# Recognition of a YcgL domain by a helical minibinder

The site on YcgL domain-containing protein AN394_02544, from Gammaproteobacteria, posed a problem of mixed chemistry. Leucines, prolines and a phenylalanine shared the surface with acidic, basic and neutral polar side chains. A partner for such a site has to bury nonpolar surface while compensating the polar groups that it deprives of water.

The target sequence, possibly one domain of the full protein: MLTAVYKSIKKADTYLFVEKRDDFSRVPEPLLETFGQPKYVMMINLASREKLGVADLDAVKQALIDQGFYLQLPPPEENLLTQFKKDKGVESD

The starting minibinder, 86 residues long: MAELRRRIRRVRGILNTMYQFAYLFKAQGPLAFLGEARKHMSPEELARYARQSYRRYRRILRYIERQEKELARLEAELARLEAAAQ

The predicted pose of the binder on its target:
């Protein structure tokens, strides 16, 4: 599984993975606007790797299959998604 | 049914990602993605950037809302099809 990796110029440790180099058509427009201009880093073959820095390799593979992109944010506190859901009034379960 | 389940997984994945972005804005404010450039910006430039950031945040929230509604429709459809298959 060949994957193109891009870095956010403005936000440290923030990366965007897409299926094809320079193809962001499957990335939600509001996300891409907030991410900023992507800076190309490398092509990687996910099938031949066991680790991907701090990223969960299986999560990256699954996201690319399901939605065509994966956003890597800085190592999050475990309950970031749960915290946002509570603040918005959405059930965390 | 397989296509419906694939679409549900896609929408859930997108929502998970968009929730994380919205959280960063809420936790760190409208200047969250500005980095070192902030130190070289005038008060007027910072205010303009902040207004743009709030517009992006509102677009993210509207996008989330639309996807949540779409997910609810897809899940209700799946439930109907599963009940009919009994």
């Amino acid at each position: 599984m060949l994957t193109a990796v891009y870095k956010s110029i403005k936000k440290a440790d923030t990366y965007l993975f897409v299926e094809k180099r320079d193809d962001f058509s499957r990335v939600p427009e509001p996300l891409l606007e907030t991410f900023g201009q992507p800076k190309y880093v490398m092509m990687i073959n996910l099938a031949s790797r066991e680790k991907l820095g701090v990223a969960d390799l299986d999560a990256v593979k699954q996201a690319l299959i399901d939605q065509g992109f994966y956003l890597q944010l800085p190592p999050p506190e475990e309950n970031l998604l749960t915290q946002f859901k509570k603040d918005k009034g959405v059930e965390s379960d | 049914m397989a296509e419906l389940r694939r679409r549900i997984r896609r929408v859930r994945g997108i929502l998970n990602t968009m929730y994380q972005f919205a959280y960063l804005f809420k936790a760190q404010g409208p200047l969250a993605f500005l980095g070192e450039a902030r130190k070289h910006m005038s008060p007027e430039e910072l205010a303009r950037y902040a207004r743009q950031s709030y517009r992006r945040y509102r677009r993210i929230l509207r996008y989330i809302e639309r996807q949540e509604k779409e997910l609810a429709r897809l899940e209700a459809e799946l439930a109907r099809l599963e009940a009919a298959a009994q």

All structures and binding effects described here were computed, not measured. Each round altered the parent sequence, meaning the best design up to that point, and was judged against it. Mutations were always in the binder.

## Round 1: F33D

Binder Phe33, in a loop, lay against target Lys11 and Thr34. Modelling F33D suggested far better binding, and the mutation was carried forward. Asp33 formed a salt bridge with target Lys11 and touched Lys10, although binder Leu24 and Gln28 lost contacts. A carboxylate probably suited these adjacent lysines better than an aromatic ring did.

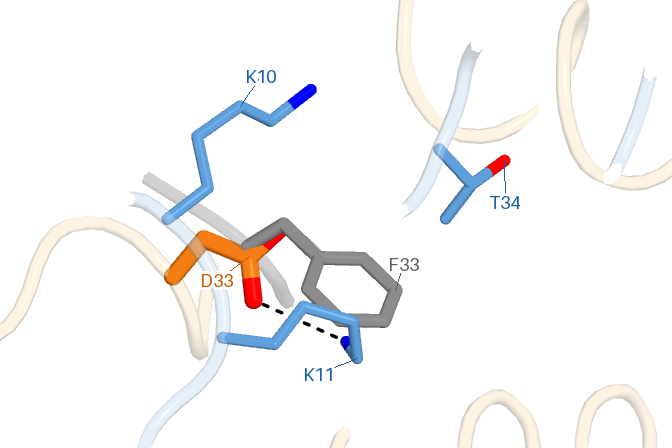
F33D beside target Lys10, Lys11 and Thr34, with the old side chain gray, the new one orange and target residues blue. These views use one predicted model apiece and draw its polar contacts as dashes; the description keeps to bonds found in a majority of the models.

## Round 2: D33K

D33K reversed the charge of the loop residue paired with target Lys11. Relative to the parent sequence, it was predicted to bind far worse, so Asp33 stayed. Lys33 touched both target lysines and hydrogen-bonded to the Lys10 backbone, but the salt bridge was gone. Positive charge beside positive charge was the likely penalty.

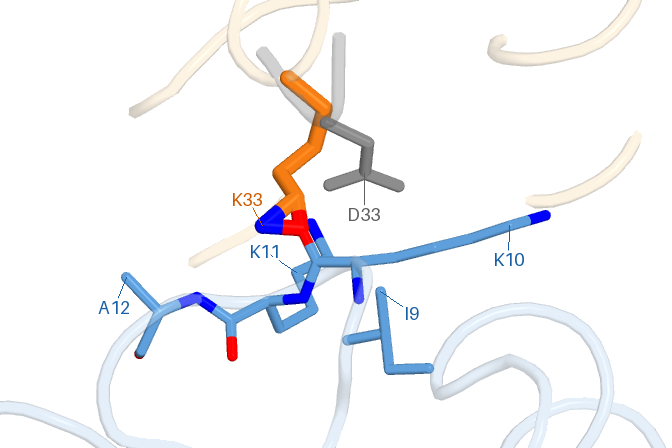
D33K beside target Lys10 and Lys11.

## Round 3: F21I

Binder Phe21, on helix 1, spanned target Lys11, Leu31, Thr34, Leu71 and Leu73. For F21I, the computed consequence was improved binding, and the mutation was kept. Ile21 retained only Leu31 and Leu71, and binder Thr17 lost a hydrogen bond to target Gln67. The contacts did not explain the gain, though a smaller hydrophobic group may have fitted more comfortably between the leucines.

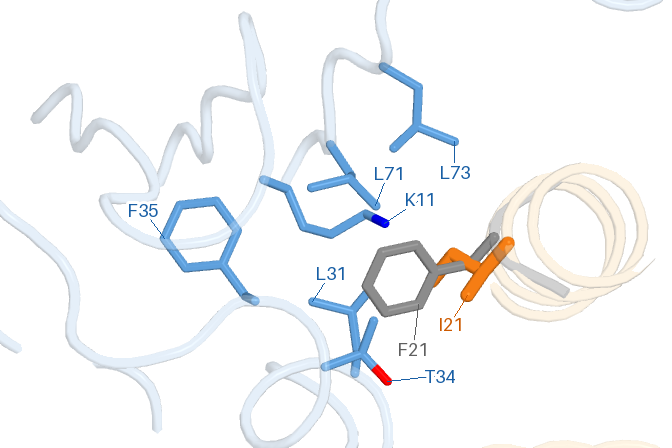
F21I among target Leu31, Thr34, Leu71 and Leu73.

## Round 4: Q20W

Binder Gln20, on helix 1, only grazed target Leu73. With Q20W in place, the modelled binder fell far short of the parent sequence. Trp20 rested on target Leu73 and Pro76, while binder Tyr19 reached target Phe84 and Lys88, and binder Ala22 also met Phe84. The bulky indole may have gained these contacts at the expense of a better overall fit.

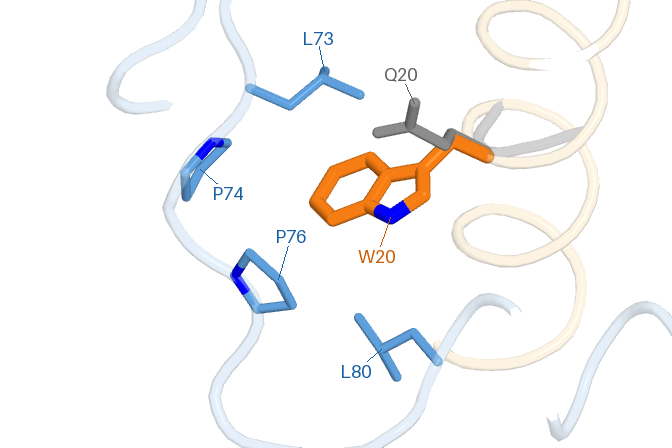
Q20W near target Leu73 and Pro76, with the old binder laid onto the new pose.

## Round 5: M18E

Binder Met18, on helix 1, covered target Pro28 and Leu31. Evaluating M18E suggested much poorer binding. The complex could not be placed reliably, so Glu18 had no assignable contacts. A plausible cause was the cost of stripping water from a carboxylate against nonpolar side chains.

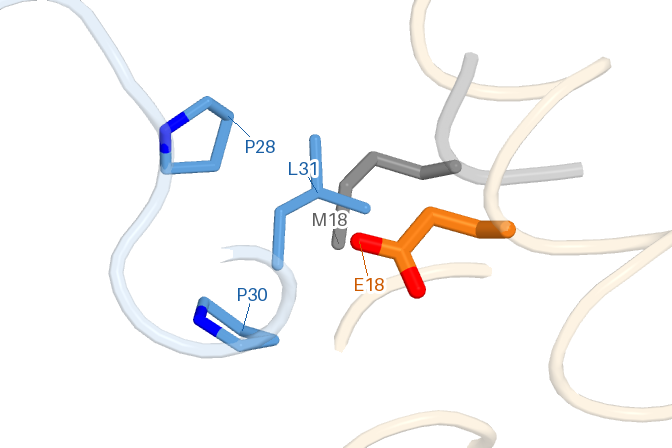
M18E with target Pro28, Pro30 and Leu31.

## Round 6: G13N

G13N added an amide side chain where helix 1 made glancing contact with target Gln67. Compared with the parent sequence, the variant was expected to bind far worse. Asn13 hydrogen-bonded to target Asp66, but binder Ile14 lost its backbone hydrogen bond to target Gln67, and binder Met18 left target Pro28. Asparagine probably needed more room than this close approach allowed.

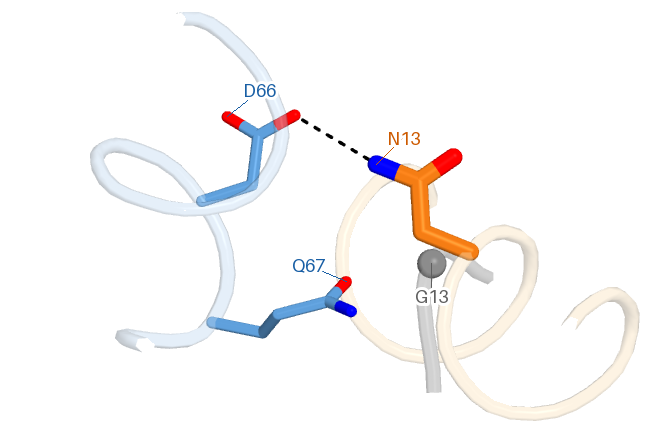
G13N beside target Asp66 and Gln67.

## Round 7: R10N

Binder Arg10, on helix 1, lay along target Asp66 and Gln67, close to the like charge of target Arg26. The predicted effect of R10N was weaker binding. Asn10 touched Gln67 and hydrogen-bonded to the Asp66 backbone. Binder Thr17 regained its hydrogen bond to Gln67, while binder Ile14 stopped packing there. Arginine's reach and its charge near Asp66 may have outweighed any repulsion.

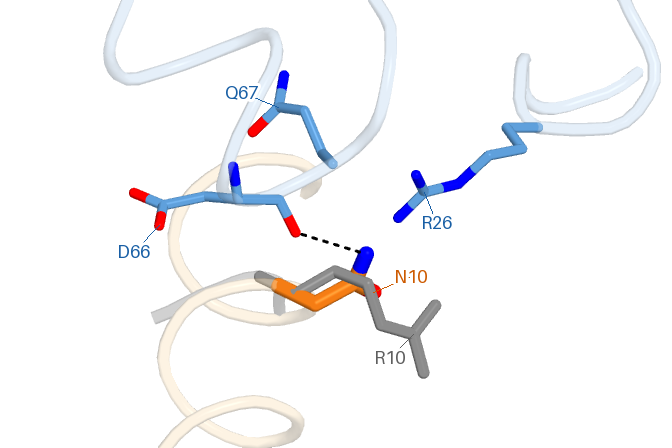
R10N with target Arg26, Asp66 and Gln67.

## Round 8: R9W

Binder Arg9, on helix 1, made a salt bridge with target Asp66. Carrying R9W, the binder was predicted to underperform the parent sequence. Trp9 found no lasting partner on the target, so the mutation apparently surrendered a charge pair for nothing in return.

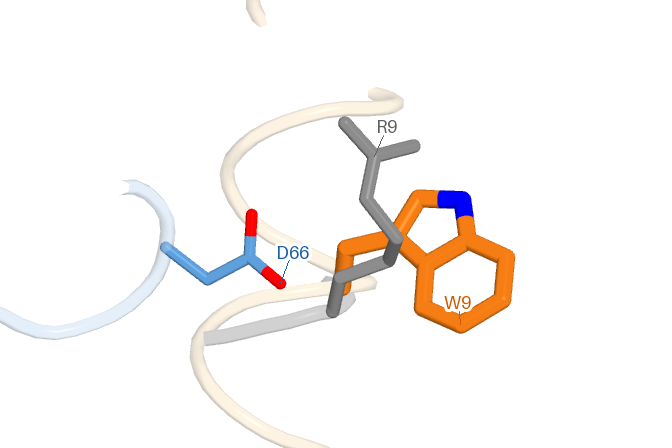
R9W near target Asp66.

## Round 9: R59K and Y63R

On binder helix 3, Arg59 paired with target Glu33, and Tyr63 lay over target Pro28 and Pro30. Modelling R59K with Y63R pointed to far poorer binding. Lys59 kept the salt bridge and both new residues touched Pro30, but Arg63 missed Pro28 and the binder shifted. Aromatic rings pack well against prolines, making the lost tyrosine a plausible cause, although neither mutation was tested alone.

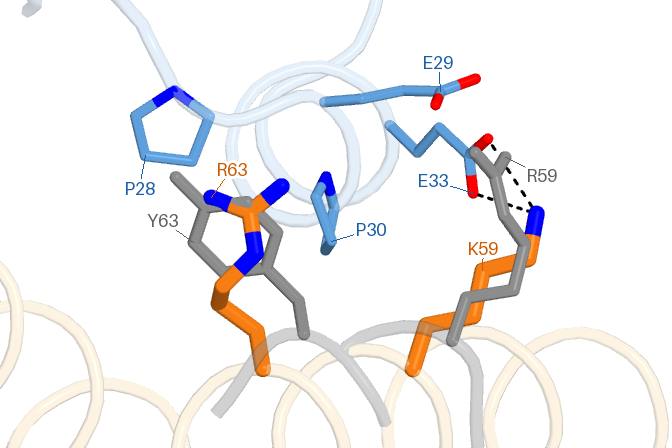
R59K and Y63R with target Pro28, Pro30 and Glu33.

## Round 10: G13S and F25V

On binder helix 1, Gly13 skimmed target Gln67, and Phe25 had no consistent target contact. Relative to the parent sequence, G13S with F25V was predicted to bind better, and both were retained. Ser13 packed against Gln67 and hydrogen-bonded to it, while Val25 brushed target Lys11 and Thr34.

Binder Thr17 and Gln28 regained hydrogen bonds to target Gln67 and Lys11, respectively, and binder Ile21 reached target Thr34. In exchange, the binder lost the Arg9 salt bridge and some packing by Arg10 and Ile14. Serine may have supplied a polar group small enough to fit where asparagine had not, but the credit could not be divided between the mutations.

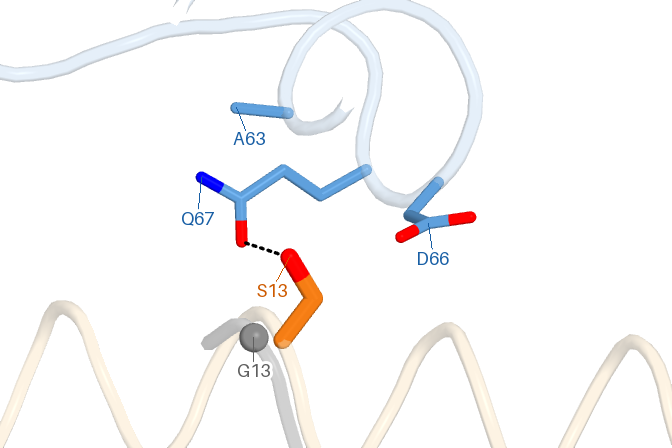
G13S with target Ala63, Asp66 and Gln67.

## Round 11: I60A

Binder Ile60, on helix 3, contacted target Pro30 and Thr34. Under I60A, computed binding held about level, and the parent sequence stayed. Ala60 scarcely reached Pro30, while binder Tyr23 gained contact with target Leu80. The isoleucine's packing was apparently either modest in value or offset elsewhere.

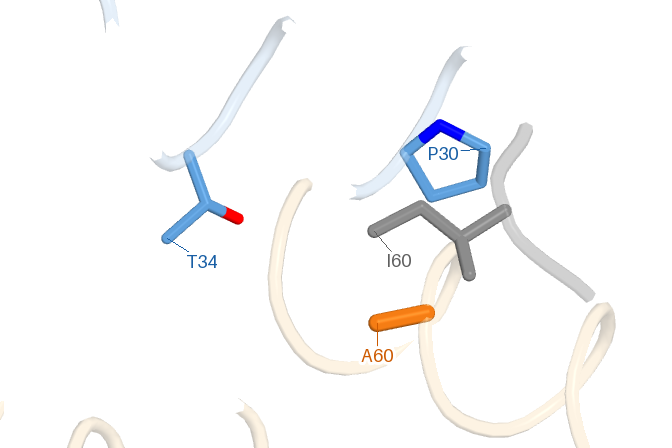
I60A beside target Pro30 and Thr34.

## Round 12: T17G

Binder Thr17, on helix 1, hydrogen-bonded to target Gln67 and sat against the target's strand residues Phe69 and Leu71. With T17G in place, predicted binding dropped far below that of the parent sequence. Gly17 kept none of these contacts, and binder Ser13 no longer packed against Gln67. Losing both polar and nonpolar interactions probably mattered, and glycine may also have loosened the helix.

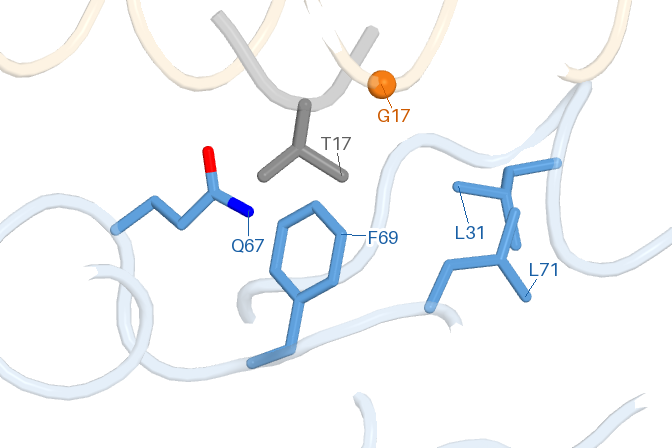
T17G with target Gln67, Phe69 and Leu71.

## Round 13: V25L and Q28K

On binder helix 1, Val25 lightly touched target Lys11 and Thr34, and Gln28 hydrogen-bonded to that lysine. Modelling V25L with Q28K suggested essentially unchanged binding, and neither was kept. Leu25 settled against Thr34 and binder Ile21 against target Leu31, whereas Lys28 had no steady partner. Added packing may have balanced the lost hydrogen bond.

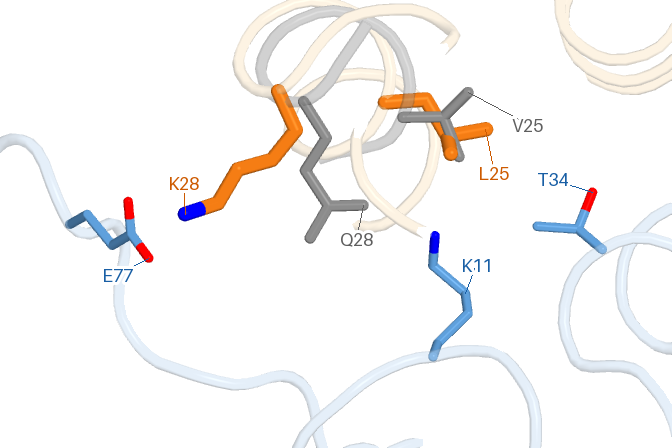
V25L and Q28K with target Lys11, Thr34 and Glu77.

## Round 14: M1L

M1L changed the binder's first residue, which had no persistent contact with the target. The variant was expected to bind about as well as the parent sequence and was not adopted. Leu1 was equally uninvolved, as befitted a position outside the interface.

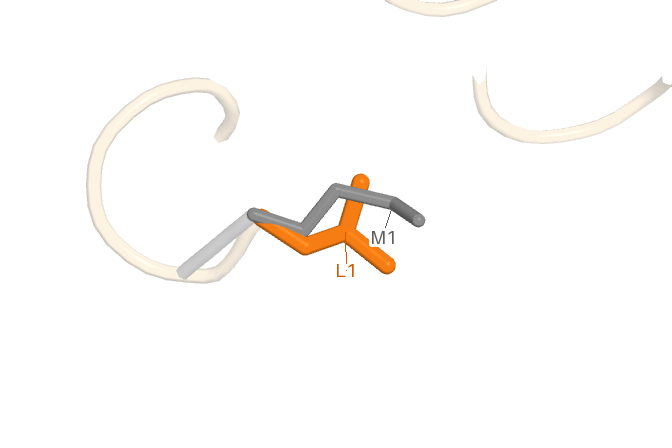
M1L, with no target residue close enough to be drawn.

## Round 15: Q20R and R56Q

Binder Gln20 grazed target Leu73, while binder Arg56, on helix 3, touched target Glu33 near the like-charged target Lys10. For Q20R with R56Q, the computed result was little change in binding, and the parent sequence stood. Arg20 lay against Leu73 and hydrogen-bonded to the backbone of target Leu71, and Gln56 hydrogen-bonded to Lys10. These bonds may have done little more than replace bonds to water.

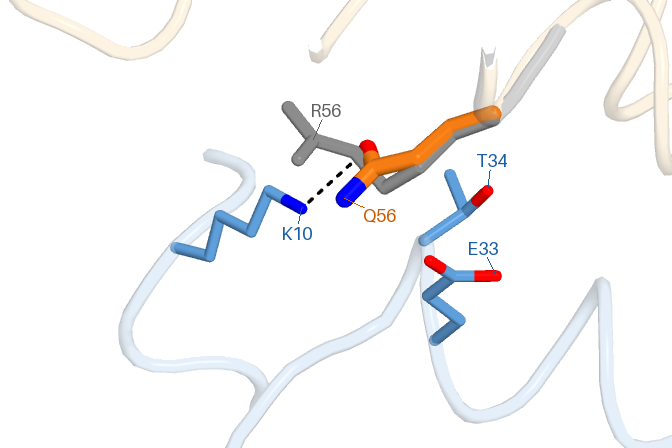
R56Q with target Lys10, Glu33 and Thr34.

## Round 16: R9H and T17M

Binder Arg9 by now only brushed target Asp66, whereas binder Thr17 engaged target Gln67, Phe69 and Leu71. With R9H and T17M, the binder underperformed the parent sequence in the predictions. His9 hydrogen-bonded to Asp66. Met17 touched target Gln67, Phe69 and Tyr70 but lacked threonine's hydrogen bond and its Leu71 contact. That loss would agree with the result for T17G, although His9 could have contributed.

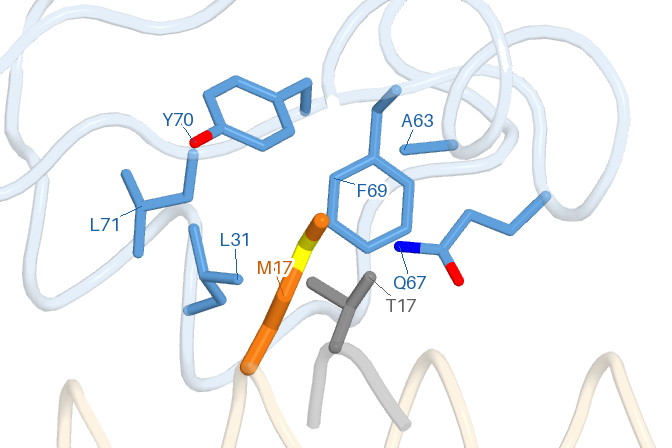
T17M among target Gln67, Phe69, Tyr70 and Leu71.

## Round 17: Q20R and E65A

Q20R, at the edge of target Leu73, was next combined with E65A, which removed a helix 3 glutamate lacking any stable target contact. The calculation suggested about the same binding, and neither mutation was retained. Arg20 again met Leu73 and the backbone of target Leu71, while Ala65 remained unengaged. In this pairing too, the extra hydrogen bond brought no evident benefit.

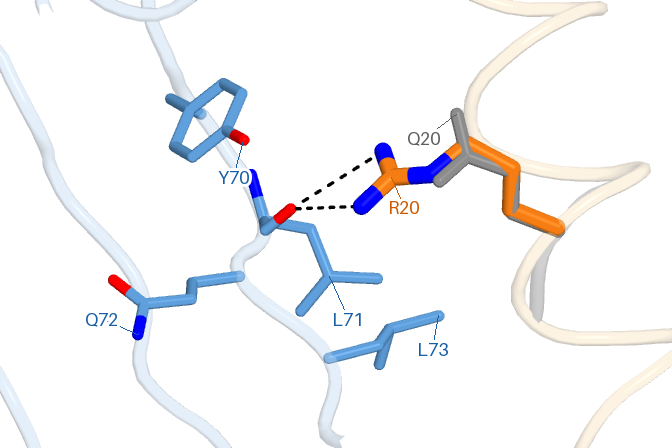
Q20R beside target Leu71 and Leu73.

## Round 18: Q20L and V25W

Binder Gln20 had marginal contact with target Leu73, as did binder Val25 with target Lys11 and Thr34. Against the parent sequence, Q20L with V25W was predicted to bind worse. Leu20 rested on Leu73, but Trp25 found no settled contact. Binder Thr17 left target Phe69, binder Ile21 traded target Thr34 for Leu31, and binder Gln28 lost its hydrogen bond. Added bulk may have disturbed the seating of helix 1, though neither mutation could be singled out.

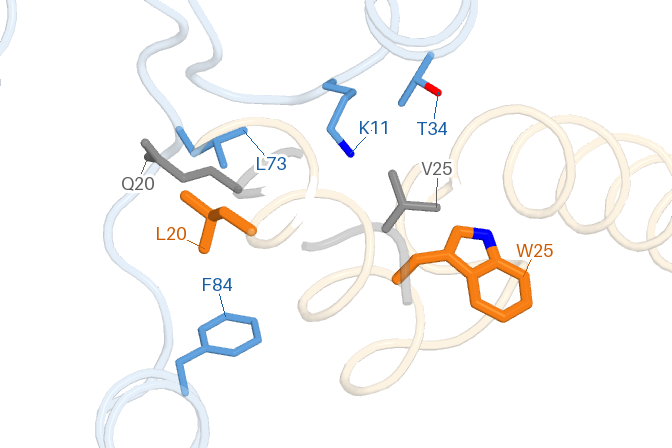
Q20L and V25W with target Lys11, Thr34, Leu73 and Phe84.

## Round 19: R56Y

Binder Arg56 lay against target Glu33 and near target Lys10. After R56Y, modelled binding held roughly steady, and arginine was kept. Tyr56 preserved the Glu33 contact without placing a charge near Lys10. Together with round 15, this implied a tolerant position where repulsion cost little overall.

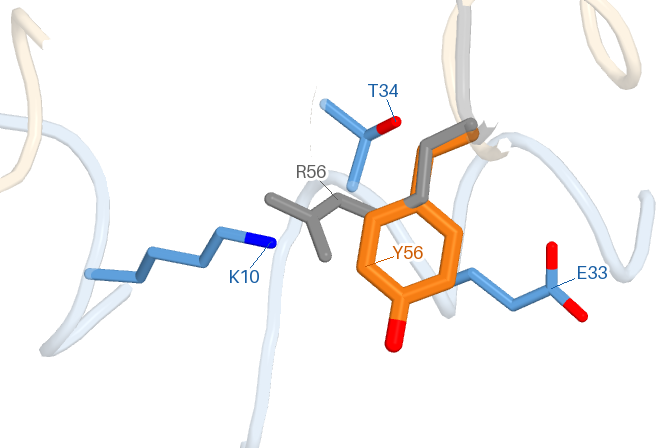
R56Y with target Lys10, Glu33 and Thr34.

## The design with G13S, F21I, F25V and F33D

The best design was the variant from round 10, predicted to bind far better than the starting sequence through a confidently modelled interface.

Its sequence: MAELRRRIRRVRSILNTMYQIAYLVKAQGPLADLGEARKHMSPEELARYARQSYRRYRRILRYIERQEKELARLEAELARLEAAAQ

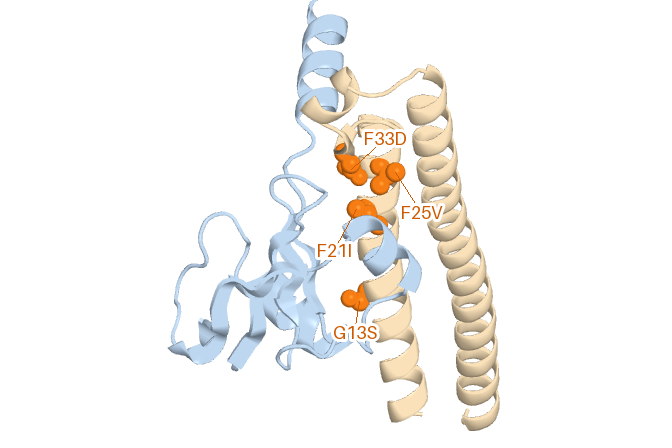
The whole final complex, with the target pale blue, the binder pale orange and side chains that differ from the start as orange spheres.

## What the target asked of a binder

The predictions favored a closely seated helix 1 with side chains of moderate size. Binder Met18 supplied nonpolar cover for target Pro28 and Leu31, and isoleucine was preferred to phenylalanine at position 21, beside target Leu71. Binder Thr17 combined a hydrogen bond to target Gln67 with packing against Phe69 and Leu71. Position 13 suited a small residue, with serine favored in the company of Val25.

Around this center, the predictions favored an acid at binder position 33, facing target Lys10 and Lys11, and arginines at positions 9 and 10, near target Asp66. On helix 3, they supported keeping Arg59 and Tyr63 together, opposite target Glu33 and the Pro28 and Pro30 rings. Binder positions 1, 56 and 60 tolerated the substitutions tried.

The predictions argued against lysine at binder position 33, an acid at 18, glycine at 17, asparagine at 10 or 13, and tryptophan at 9 or 20. Additional contacts alone were a poor guide to computed binding, which appeared to depend more on matching charge and side-chain size to each part of the surface.